# Designing a minibinder against pseudouridine synthase

An arginine on a helix of pseudouridine synthase, an RNA-modifying enzyme, marks the site studied here. Leucine and isoleucine side chains lie nearby, along with acidic residues and a proline-containing loop. The starting design, a 70-residue minibinder, meets this surface with its first and third helices. All structures and binding effects described here are computed, and none has been measured.

Target sequence: MHDSSSQLDSNPVNSPGQSEPHRHYKIFKPHGFLSQFVPETRKSKKLLGELAHFPAGIMAIGRLDHDSEGLLLLTTDGMVSHRVRSKKIEKEYYVQIDGDIDDEAIIRLRLGVEIGIKGEKYLTLPCKVFKLDGEPRLPDNGRKIRDPRHGPMSWVSITISEGKNRQIRKMTAAAGFPTMRLVRVRIGNIMLDNMQPGEVIELTEITSVL

Starting binder sequence: MDKREFIDEVTDLAALLREKAPKLSKSELVKLVEKGLEFMRKRFGPKYKKLIEVVEKELGKLIKIYKKLQ

In silico complex, binder last:
């Protein structure tokens, strides 16, 4: 409608748009869930809709791999989804790795490592990496405890604003310390905090807190 | 505390190198790295001498990647 578009600046409260207030959430995506509401494989994978009752039009902003865990944002607002994905917002991950990482490997990760993306070499951007002091306070994900005879493990924090396919896993593997568990703990200023797997928290807004 | 400062300076130097690589020659990038390393040696050496050697080696590898030299 012609006058409806001109009224967006003056008074949206009385426009048809008010009848659909957008809803936003942060969730703790558990291990083994697809970052989507609609099946791709038909049957064997768990979907986000199993976690709670969500309003119509809910969608994930970006994705986590099915074998990754942690912070995932949801919205009913396609404009918010587009804006968040296009902004190259910092994302922080806690990564359990195979081995006791040393300072030299941390330096290599910080400087950039070559990884394979779609059959081509890609040199990752410089990024923040640091070894965590002990195990982070994260909930158990129900997977088997590693046999200690395979050697030690350690935890790192890695923060990137790029998101190539399985990038964190490829980076740590290239540094000689394959990823064992990967948990996204922050997107911009939005934190996972002490949420439990499958927990859903509604947010008043997303873009103003990023 | 000062180890974190050292590693952050390394990251900043890498970011600067990445930014300048399209505009500078190999020899200019080498000079940029040497100036950064000299600053690190003065501020953080000798305590971090071995790690500075690692940084020097790794930044040398990155320059070769940026310039695709033989």
């Amino acid at each position: 409608m012609h006058d409806s578009s001109s009224q967006l600046d003056s008074n949206p409260v009385n426009s048809p748009g008010q009848s659909e207030p957008h809803r936003h959430y942060k969730i703790f995506k558990p291990h083994g869930f697809l970052s989507q509401f609609v099946p791709e494989t038909r049957k064997s994978k768990k979907l986000l809709g199993e976690l709670a009752h969500f309003p119509a039009g809910i969608m994930a902003i970006g994705r986590l791999d099915h074998d990754s865990e942690g912070l995932l944002l949801l919205t009913t607002d396609g404009m918010v989804s587009h804006r968040v994905r296009s902004k190259k917002i910092e994302k922080e991950y806690y990564v359990q790795i195979d081995g006791d990482i040393d300072d030299e490997a941390i330096i290599r990760l910080r400087l950039g490592v070559e990884i394979g993306i779609k059959g081509e070499k890609y040199l990752t951007l410089p990024c923040k990496v640091f070894k965590l002091d002990g195990e982070p306070r994260l909930p158990d994900n129900g997977r088997k405890i590693r046999d200690p005879r395979h050697g030690p493990m350690s935890w790192v924090s890695i923060t990137i604003s790029e998101g190539k396919n399985r990038q964190i896993r490829k980076m740590t593997a290239a540094a000689g310390f394959p990823t064992m568990r990967l948990v996204r703990v922050r997107i911009g200023n939005i934190m996972l905090d002490n949420m439990q797997p499958g927990e859903v928290i509604e947010l008043t807004e997303i873009t103003s807190v990023l | 505390m000062d180890k974190r400062e050292f590693i952050d300076e390394v990251t900043d130097l890498a970011a600067l190198l990445r930014e300048k690589a399209p505009k500078l020659s190999k020899s200019e990038l080498v000079k940029l790295v040497e100036k950064g390393l000299e600053f690190m040696r003065k501020r953080f050496g000798p305590k971090y001498k071995k790690l500075i050697e690692v940084v020097e080696k790794e930044l040398g590898k990155l320059i070769k990647i940026y310039k695709k030299l033989q």

Each variant is made from the incumbent, the best design so far, and compared with it. Mutated residues always belong to the binder.

1. In the starting design, Arg18 on helix 1 hydrogen-bonds to the backbone of the target's Leu123 and Thr124 and lies against Leu125 and Pro126. On helix 3, Val54 touches the target's Glu104, Glu58 its Arg108 and Leu111, and Leu62 its Leu111 and Leu123. What follows from combining Arg18→Tyr, Val54→Leu, Glu58→Lys and Leu62→Ala? Predicted affinity is far lower, and the starting design stays. Tyr18 loses the hydrogen bonds, and Ala62 only grazes Leu123. Leu54 adds contact with the target's Ile107, and Lys58 leaves Arg108 and bonds to the backbone of Gly112, but the binder's Leu51, Val55 and Leu59 all lose packing. Helix 3 seems less well seated, though no single mutation can be blamed.

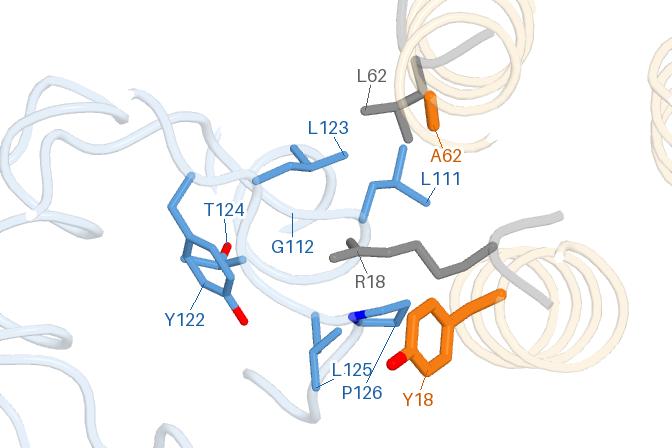
Arg18→Tyr and Leu62→Ala, with old side chains in gray, new ones in orange and target residues, including Leu111 and Tyr122 through Pro126, in blue. In every panel, a dashed line is a polar contact in that particular model; the description keeps to bonds found in a majority of the models.

2. Ile52, on helix 3, has no lasting contact with the target. Does Ile52→Ala matter? The variant ranks better and becomes the incumbent. Ala52 makes no steady contact either, but the binder's Thr11 now touches the target's Cys127, while Glu58 loses contact with Leu111. A subtle shift in how the helices sit is possible, although the contacts offer no clear explanation.

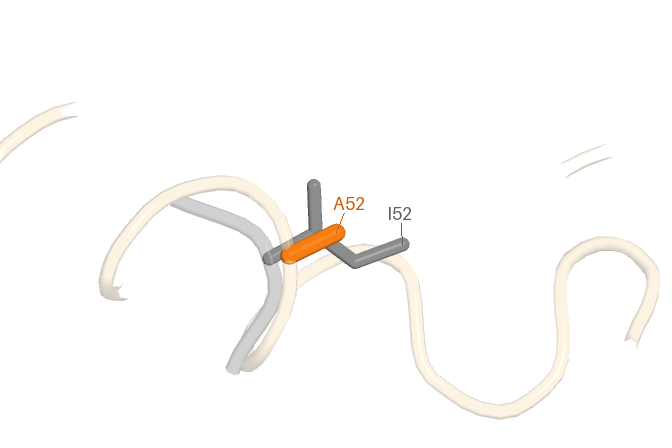
Ile52→Ala, with no target residue near enough to be drawn.

3. Asp8, on helix 1, forms a salt bridge with the target's Arg110. How does the similarly sized amide of Asp8→Asn fare? It is expected to reduce affinity sharply and is dropped. Asn8 still hydrogen-bonds to Arg110 but carries no charge. Since the shape hardly changes, the negative charge is probably what counts here.

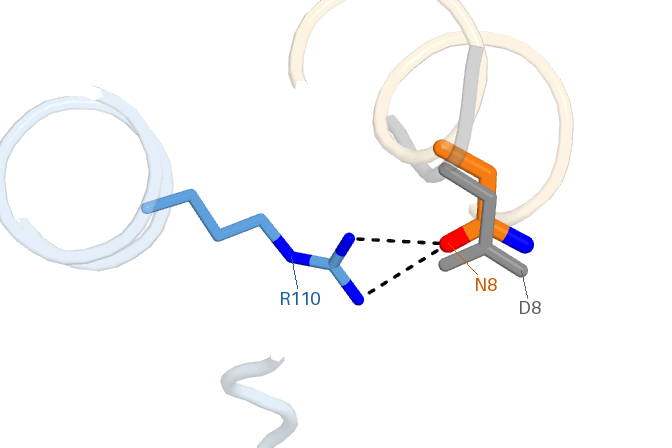
Asp8→Asn beside the target's Arg110.

4. Arg4, early in helix 1, rests on the target's Phe130 and puts a positive charge close to Arg110. What does Arg4→Gln do? This variant is inferior by the score, so the incumbent holds. Gln4 only brushes Arg110 and Phe130. The binder also loses the hydrogen bond from Ile7's backbone to Arg110 and the contact between Thr11 and Cys127. Any relief of charge repulsion is apparently too small to offset the other changes.

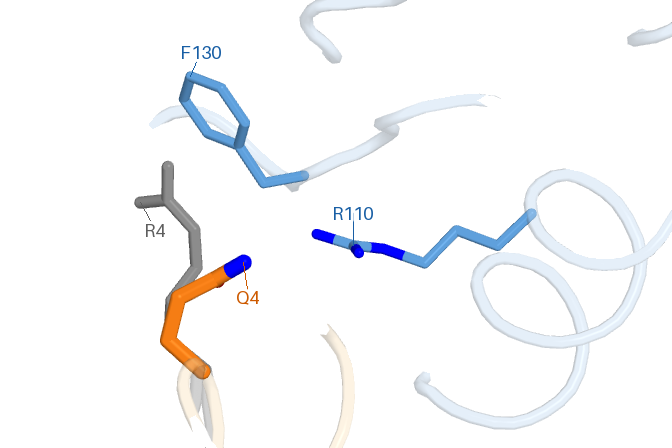
Arg4→Gln with the target's Arg110 and Phe130.

5. The incumbent still has Arg4 against the target's Phe130 and near Arg110. How does Arg4→Tyr compare? It is expected to enhance affinity and is carried forward. Tyr4 packs against the target's Ile106 and Phe130 and hydrogen-bonds to the backbone of Lys131. In this design, the ring may help by keeping the packing while removing the like charge. The same Ile7 and Thr11 contacts disappear as with glutamine, so those losses alone cannot explain the previous result.

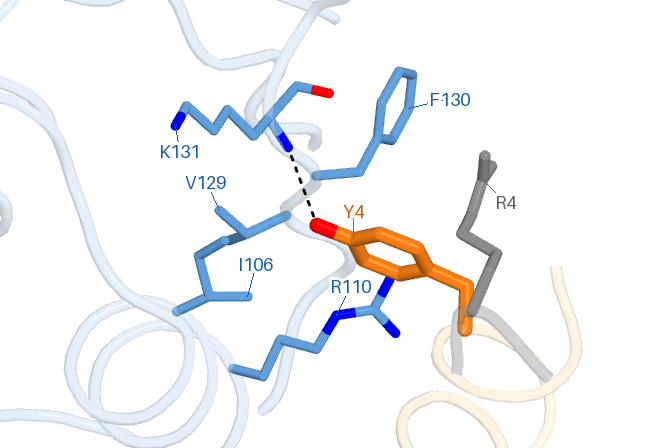
Arg4→Tyr among the target's Ile106, Arg110, Val129, Phe130 and Lys131.

6. Glu58, on helix 3, lies against the target's Arg108. What is the effect of Glu58→Tyr? The variant ranks far worse and is set aside. Yet Tyr58 touches the target's Leu111, Gly112 and Leu123 and hydrogen-bonds to the Leu111 backbone. Losing an acid beside Arg108, or fitting in a bulky ring, may cost more than these contacts return. The lysine in variant 1 also gave up the acid, though alongside other mutations.

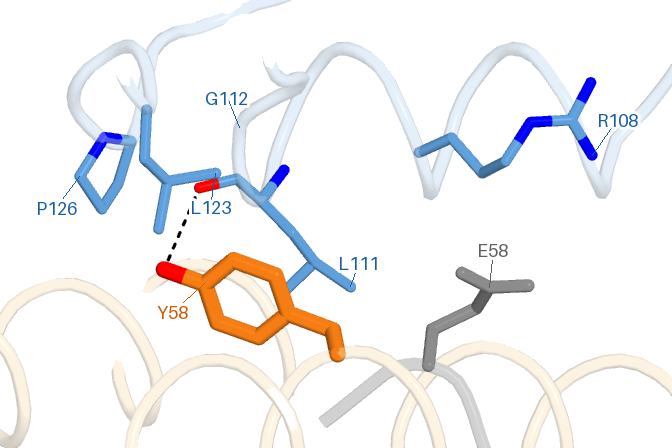
Glu58→Tyr with the target's Arg108, Leu111, Gly112, Leu123 and Pro126.

7. Ala14, on helix 1, touches the target's Leu111 and Pro126. What happens with the longer side chain of Ala14→Met? Predicted affinity falls steeply, and alanine stays. Met14 reaches the same residues and finds no new partner. The helix probably runs too close to the target here to accommodate methionine comfortably.

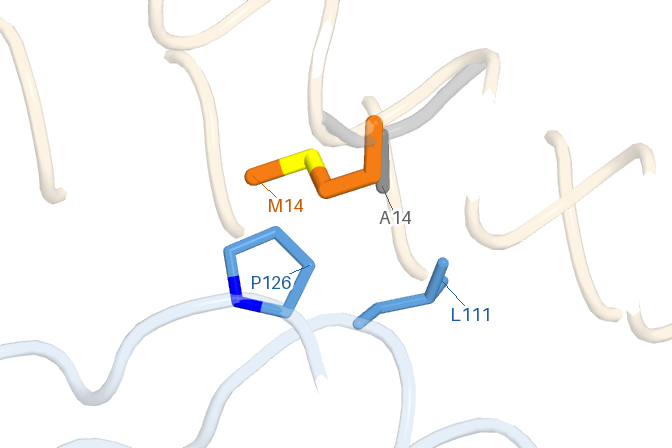
Ala14→Met next to the target's Leu111 and Pro126.

8. On helix 1, Ile7 rests on the target's Arg110, and Ala14 on its Leu111 and Pro126. Lys50 and Leu69, on helix 3, make no steady target contact. How do Ile7→Phe, Ala14→Gly, Lys50→His and Leu69→Met perform together? The combination is superior by the score, and all four mutations enter the incumbent. Phe7 spreads across the target's Asp103, Ile106, Ile107 and Arg110, and its backbone hydrogen-bonds to Arg110. Gly14 scarcely meets the target, and His50 and Met69 form no lasting contacts. Elsewhere, the binder's Thr11 gains Pro126 and Cys127 and Val54 gains Ile107, while Tyr4 loses Ile106. Helix 1 may be settling closer, but the credit belongs to the set.

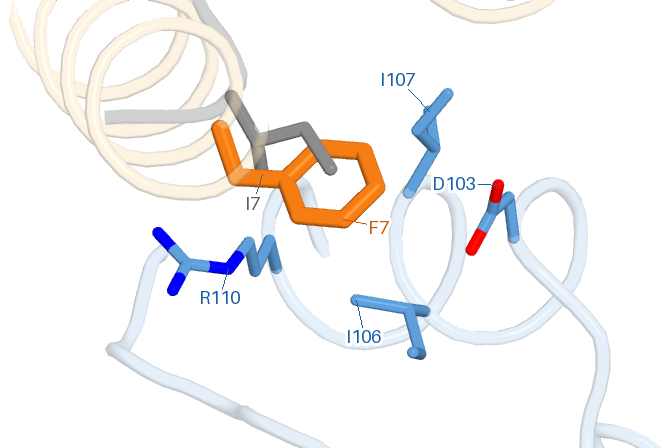
Ile7→Phe with the target's Asp103, Ile106, Ile107 and Arg110.

9. Phe7 now covers the target's Asp103, Ile106, Ile107 and Arg110. What does Phe7→Leu change? The ranking is about the same, and Phe7 remains. Leu7 gives up Asp103 and Ile106 but keeps Ile107, Arg110 and the backbone hydrogen bond. A medium-sized hydrophobic side chain seems sufficient, which cautions against crediting the ring for the previous gain.

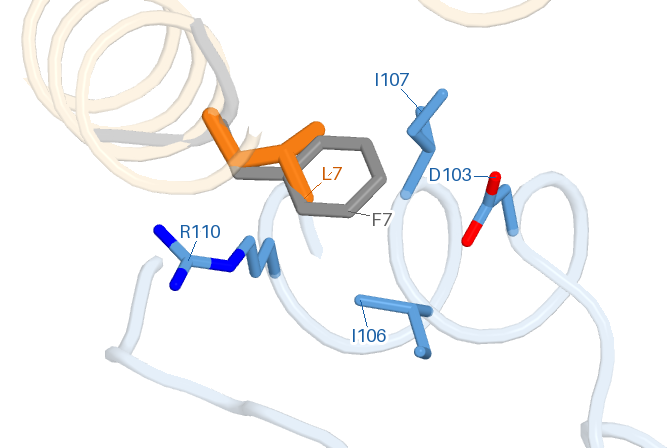
Phe7→Leu against the target's Asp103, Ile106, Ile107 and Arg110.

10. Tyr4 touches the target's Phe130 and bonds to the backbone of Lys131. What comes of removing its hydroxyl with Tyr4→Phe? Predicted affinity is essentially unchanged, so tyrosine stays. Phe4 keeps the Phe130 contact without the hydrogen bond. That bond probably adds little, as is common when water can supply an equivalent partner.

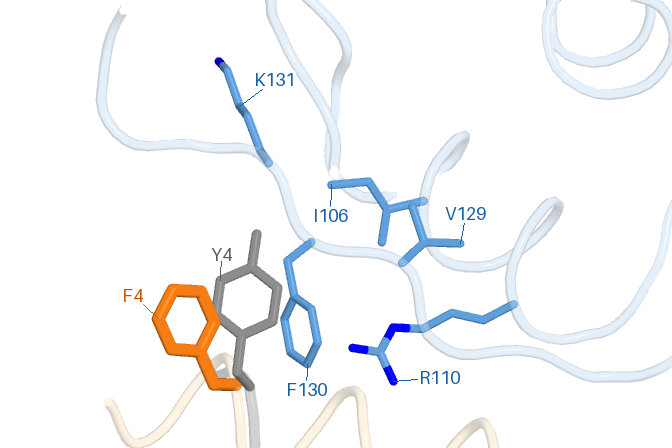
Tyr4→Phe near the target's Ile106, Arg110, Phe130 and Lys131.

11. Thr11, on helix 1, hydrogen-bonds to the target's Arg110 and to the backbone of Cys127, and it touches Pro126 and Cys127. How does Thr11→Ile turn out? The mutation is expected to hurt and is not adopted. Ile11 lies against Arg110, Cys127 and Lys128, but the hydrogen bonds and the Pro126 contact are gone. Threonine's hydroxyl likely satisfies polar groups that isoleucine can only cover.

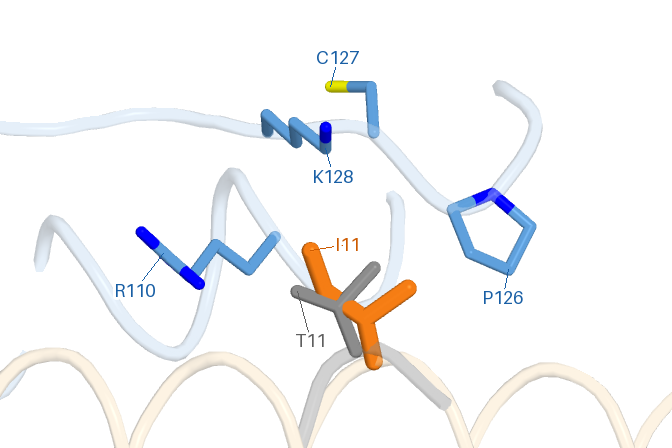
Thr11→Ile with the target's Arg110, Pro126, Cys127 and Lys128.

12. Leu51, on helix 3, rests against the target's Asp103 and Ile107. What results from introducing a charge with Leu51→Arg? The two designs rank about level, and leucine is retained. Arg51 forms a salt bridge with Asp103 but leaves Ile107, and the binder's Lys3 stops packing against Asp103. The new charge pair may roughly repay the lost packing.

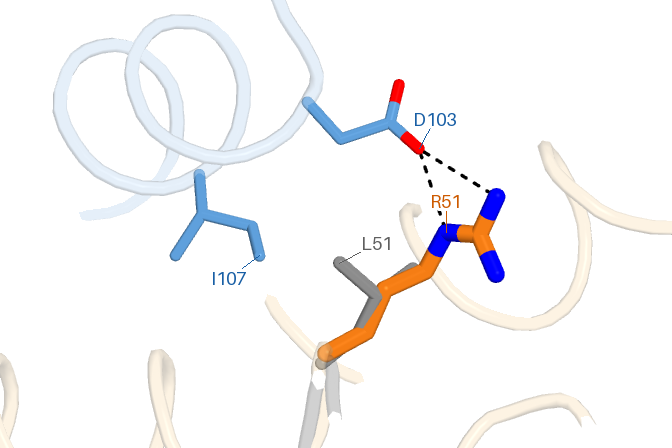
Leu51→Arg beside the target's Asp103 and Ile107.

13. Arg18 bonds to the backbone of the target's Leu123 and Thr124 and now touches Leu123 and Leu125. What does Arg18→Tyr do on its own? It is expected to leave affinity about where it was, and Arg18 stays. Tyr18 lies on Leu125 and Pro126, where ring packing may compensate for the missing hydrogen bonds. This points to the other mutations, or their combination, as the trouble in variant 1, although the surrounding design has since changed.

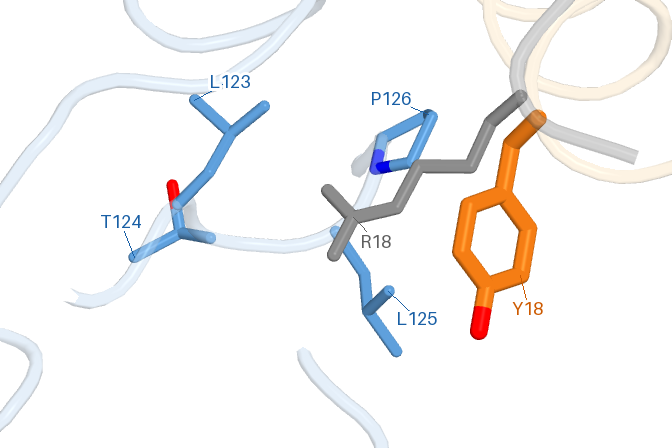
Arg18→Tyr along the target's Leu123, Thr124, Leu125 and Pro126.

14. Tyr4 still contacts the target's Phe130 and the Lys131 backbone. How does the much smaller side chain of Tyr4→Ser compare? The score hardly moves, and the incumbent is kept. Ser4 has no steady contact with the target, so even the ring appears dispensable in this design.

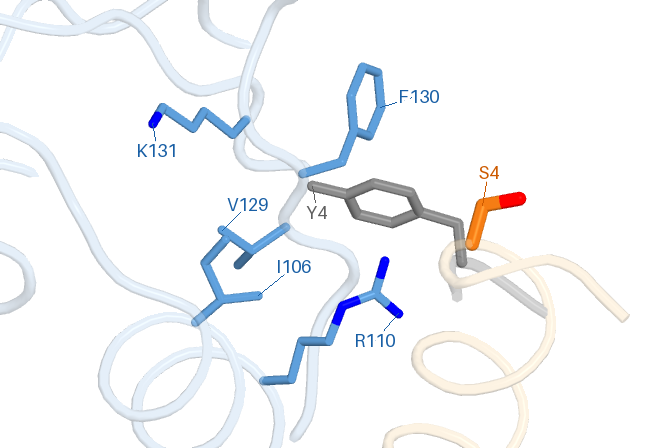
Tyr4→Ser near the target's Ile106, Arg110, Phe130 and Lys131.

15. Tyr4→Arg restores the original residue in place of the ring that meets the target's Phe130 and Lys131. Where does this variant rank? It comes out about even, so Tyr4 remains. Arg4 touches Phe130 without the Lys131 bond. Tyrosine's earlier advantage may have depended on its surroundings, with position 4 mattering less after the mutations of variant 8.

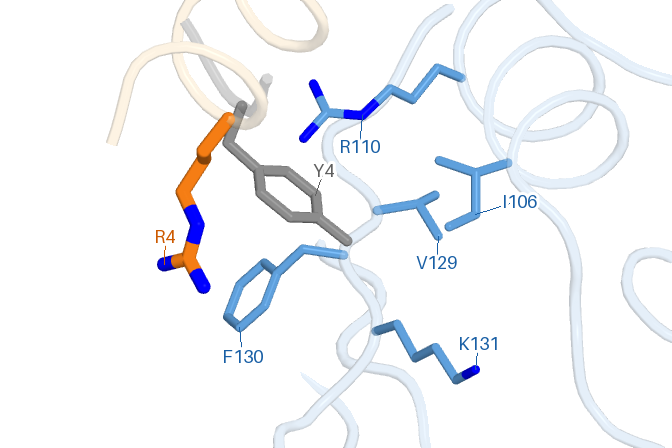
Tyr4→Arg among the target's Ile106, Arg110, Val129, Phe130 and Lys131.

16. Leu59, on helix 3, sits against the target's Leu111. What is the effect of Leu59→Phe? Predicted affinity is similar, and leucine stays. Phe59 touches the same residue and gains no other, suggesting that extra bulk fits here but adds little.

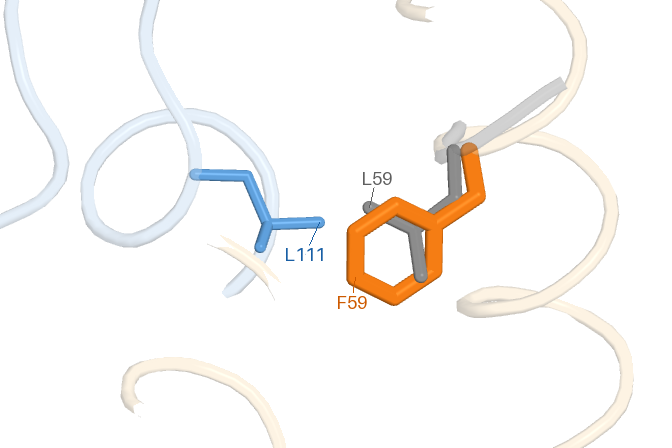
Leu59→Phe beside the target's Leu111.

The best design overall is variant 8, which carries Arg4→Tyr, Ile7→Phe, Ala14→Gly, Lys50→His, Ile52→Ala and Leu69→Met. It ranks far better than the starting design, and its interface is predicted with confidence.

Final binder sequence: MDKYEFFDEVTDLGALLREKAPKLSKSELVKLVEKGLEFMRKRFGPKYKHLAEVVEKELGKLIKIYKKMQ

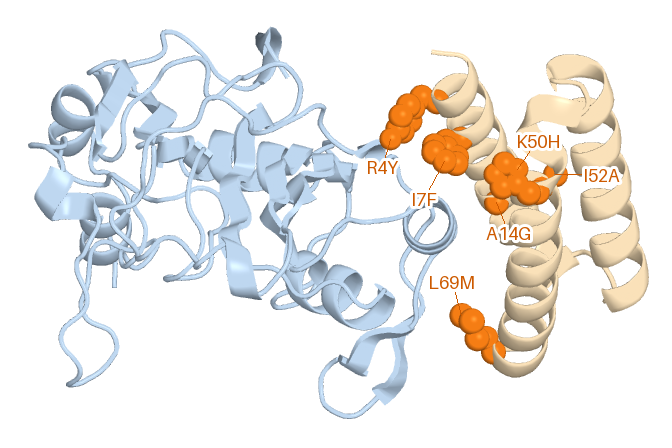
The final complex, with the target in pale blue, the binder in pale orange and side chains that differ from the start as orange spheres.

The predictions favor a binder built around the target's Arg110, with an acid at position 8 for the salt bridge and a small hydroxyl side chain at position 11 that also reaches the Cys127 backbone. They favor a hydrophobic residue, phenylalanine or leucine, at position 7 over the target's Ile107, very little bulk at position 14, and glutamate at position 58 beside the target's Arg108. The binder's Val10, Val55, Leu59 and Leu62 complete the modelled hydrophobic cover of the target's Ile107, Leu111 and Leu123, though only Leu59 is varied alone. Positions 4, 18, 51 and 59 tolerate the alternatives tried in the final design. The changes they disfavor are neutralizing Asp8, replacing Thr11 with a nonpolar residue, and putting a large side chain at position 14 or 58, even when it touches more of the target.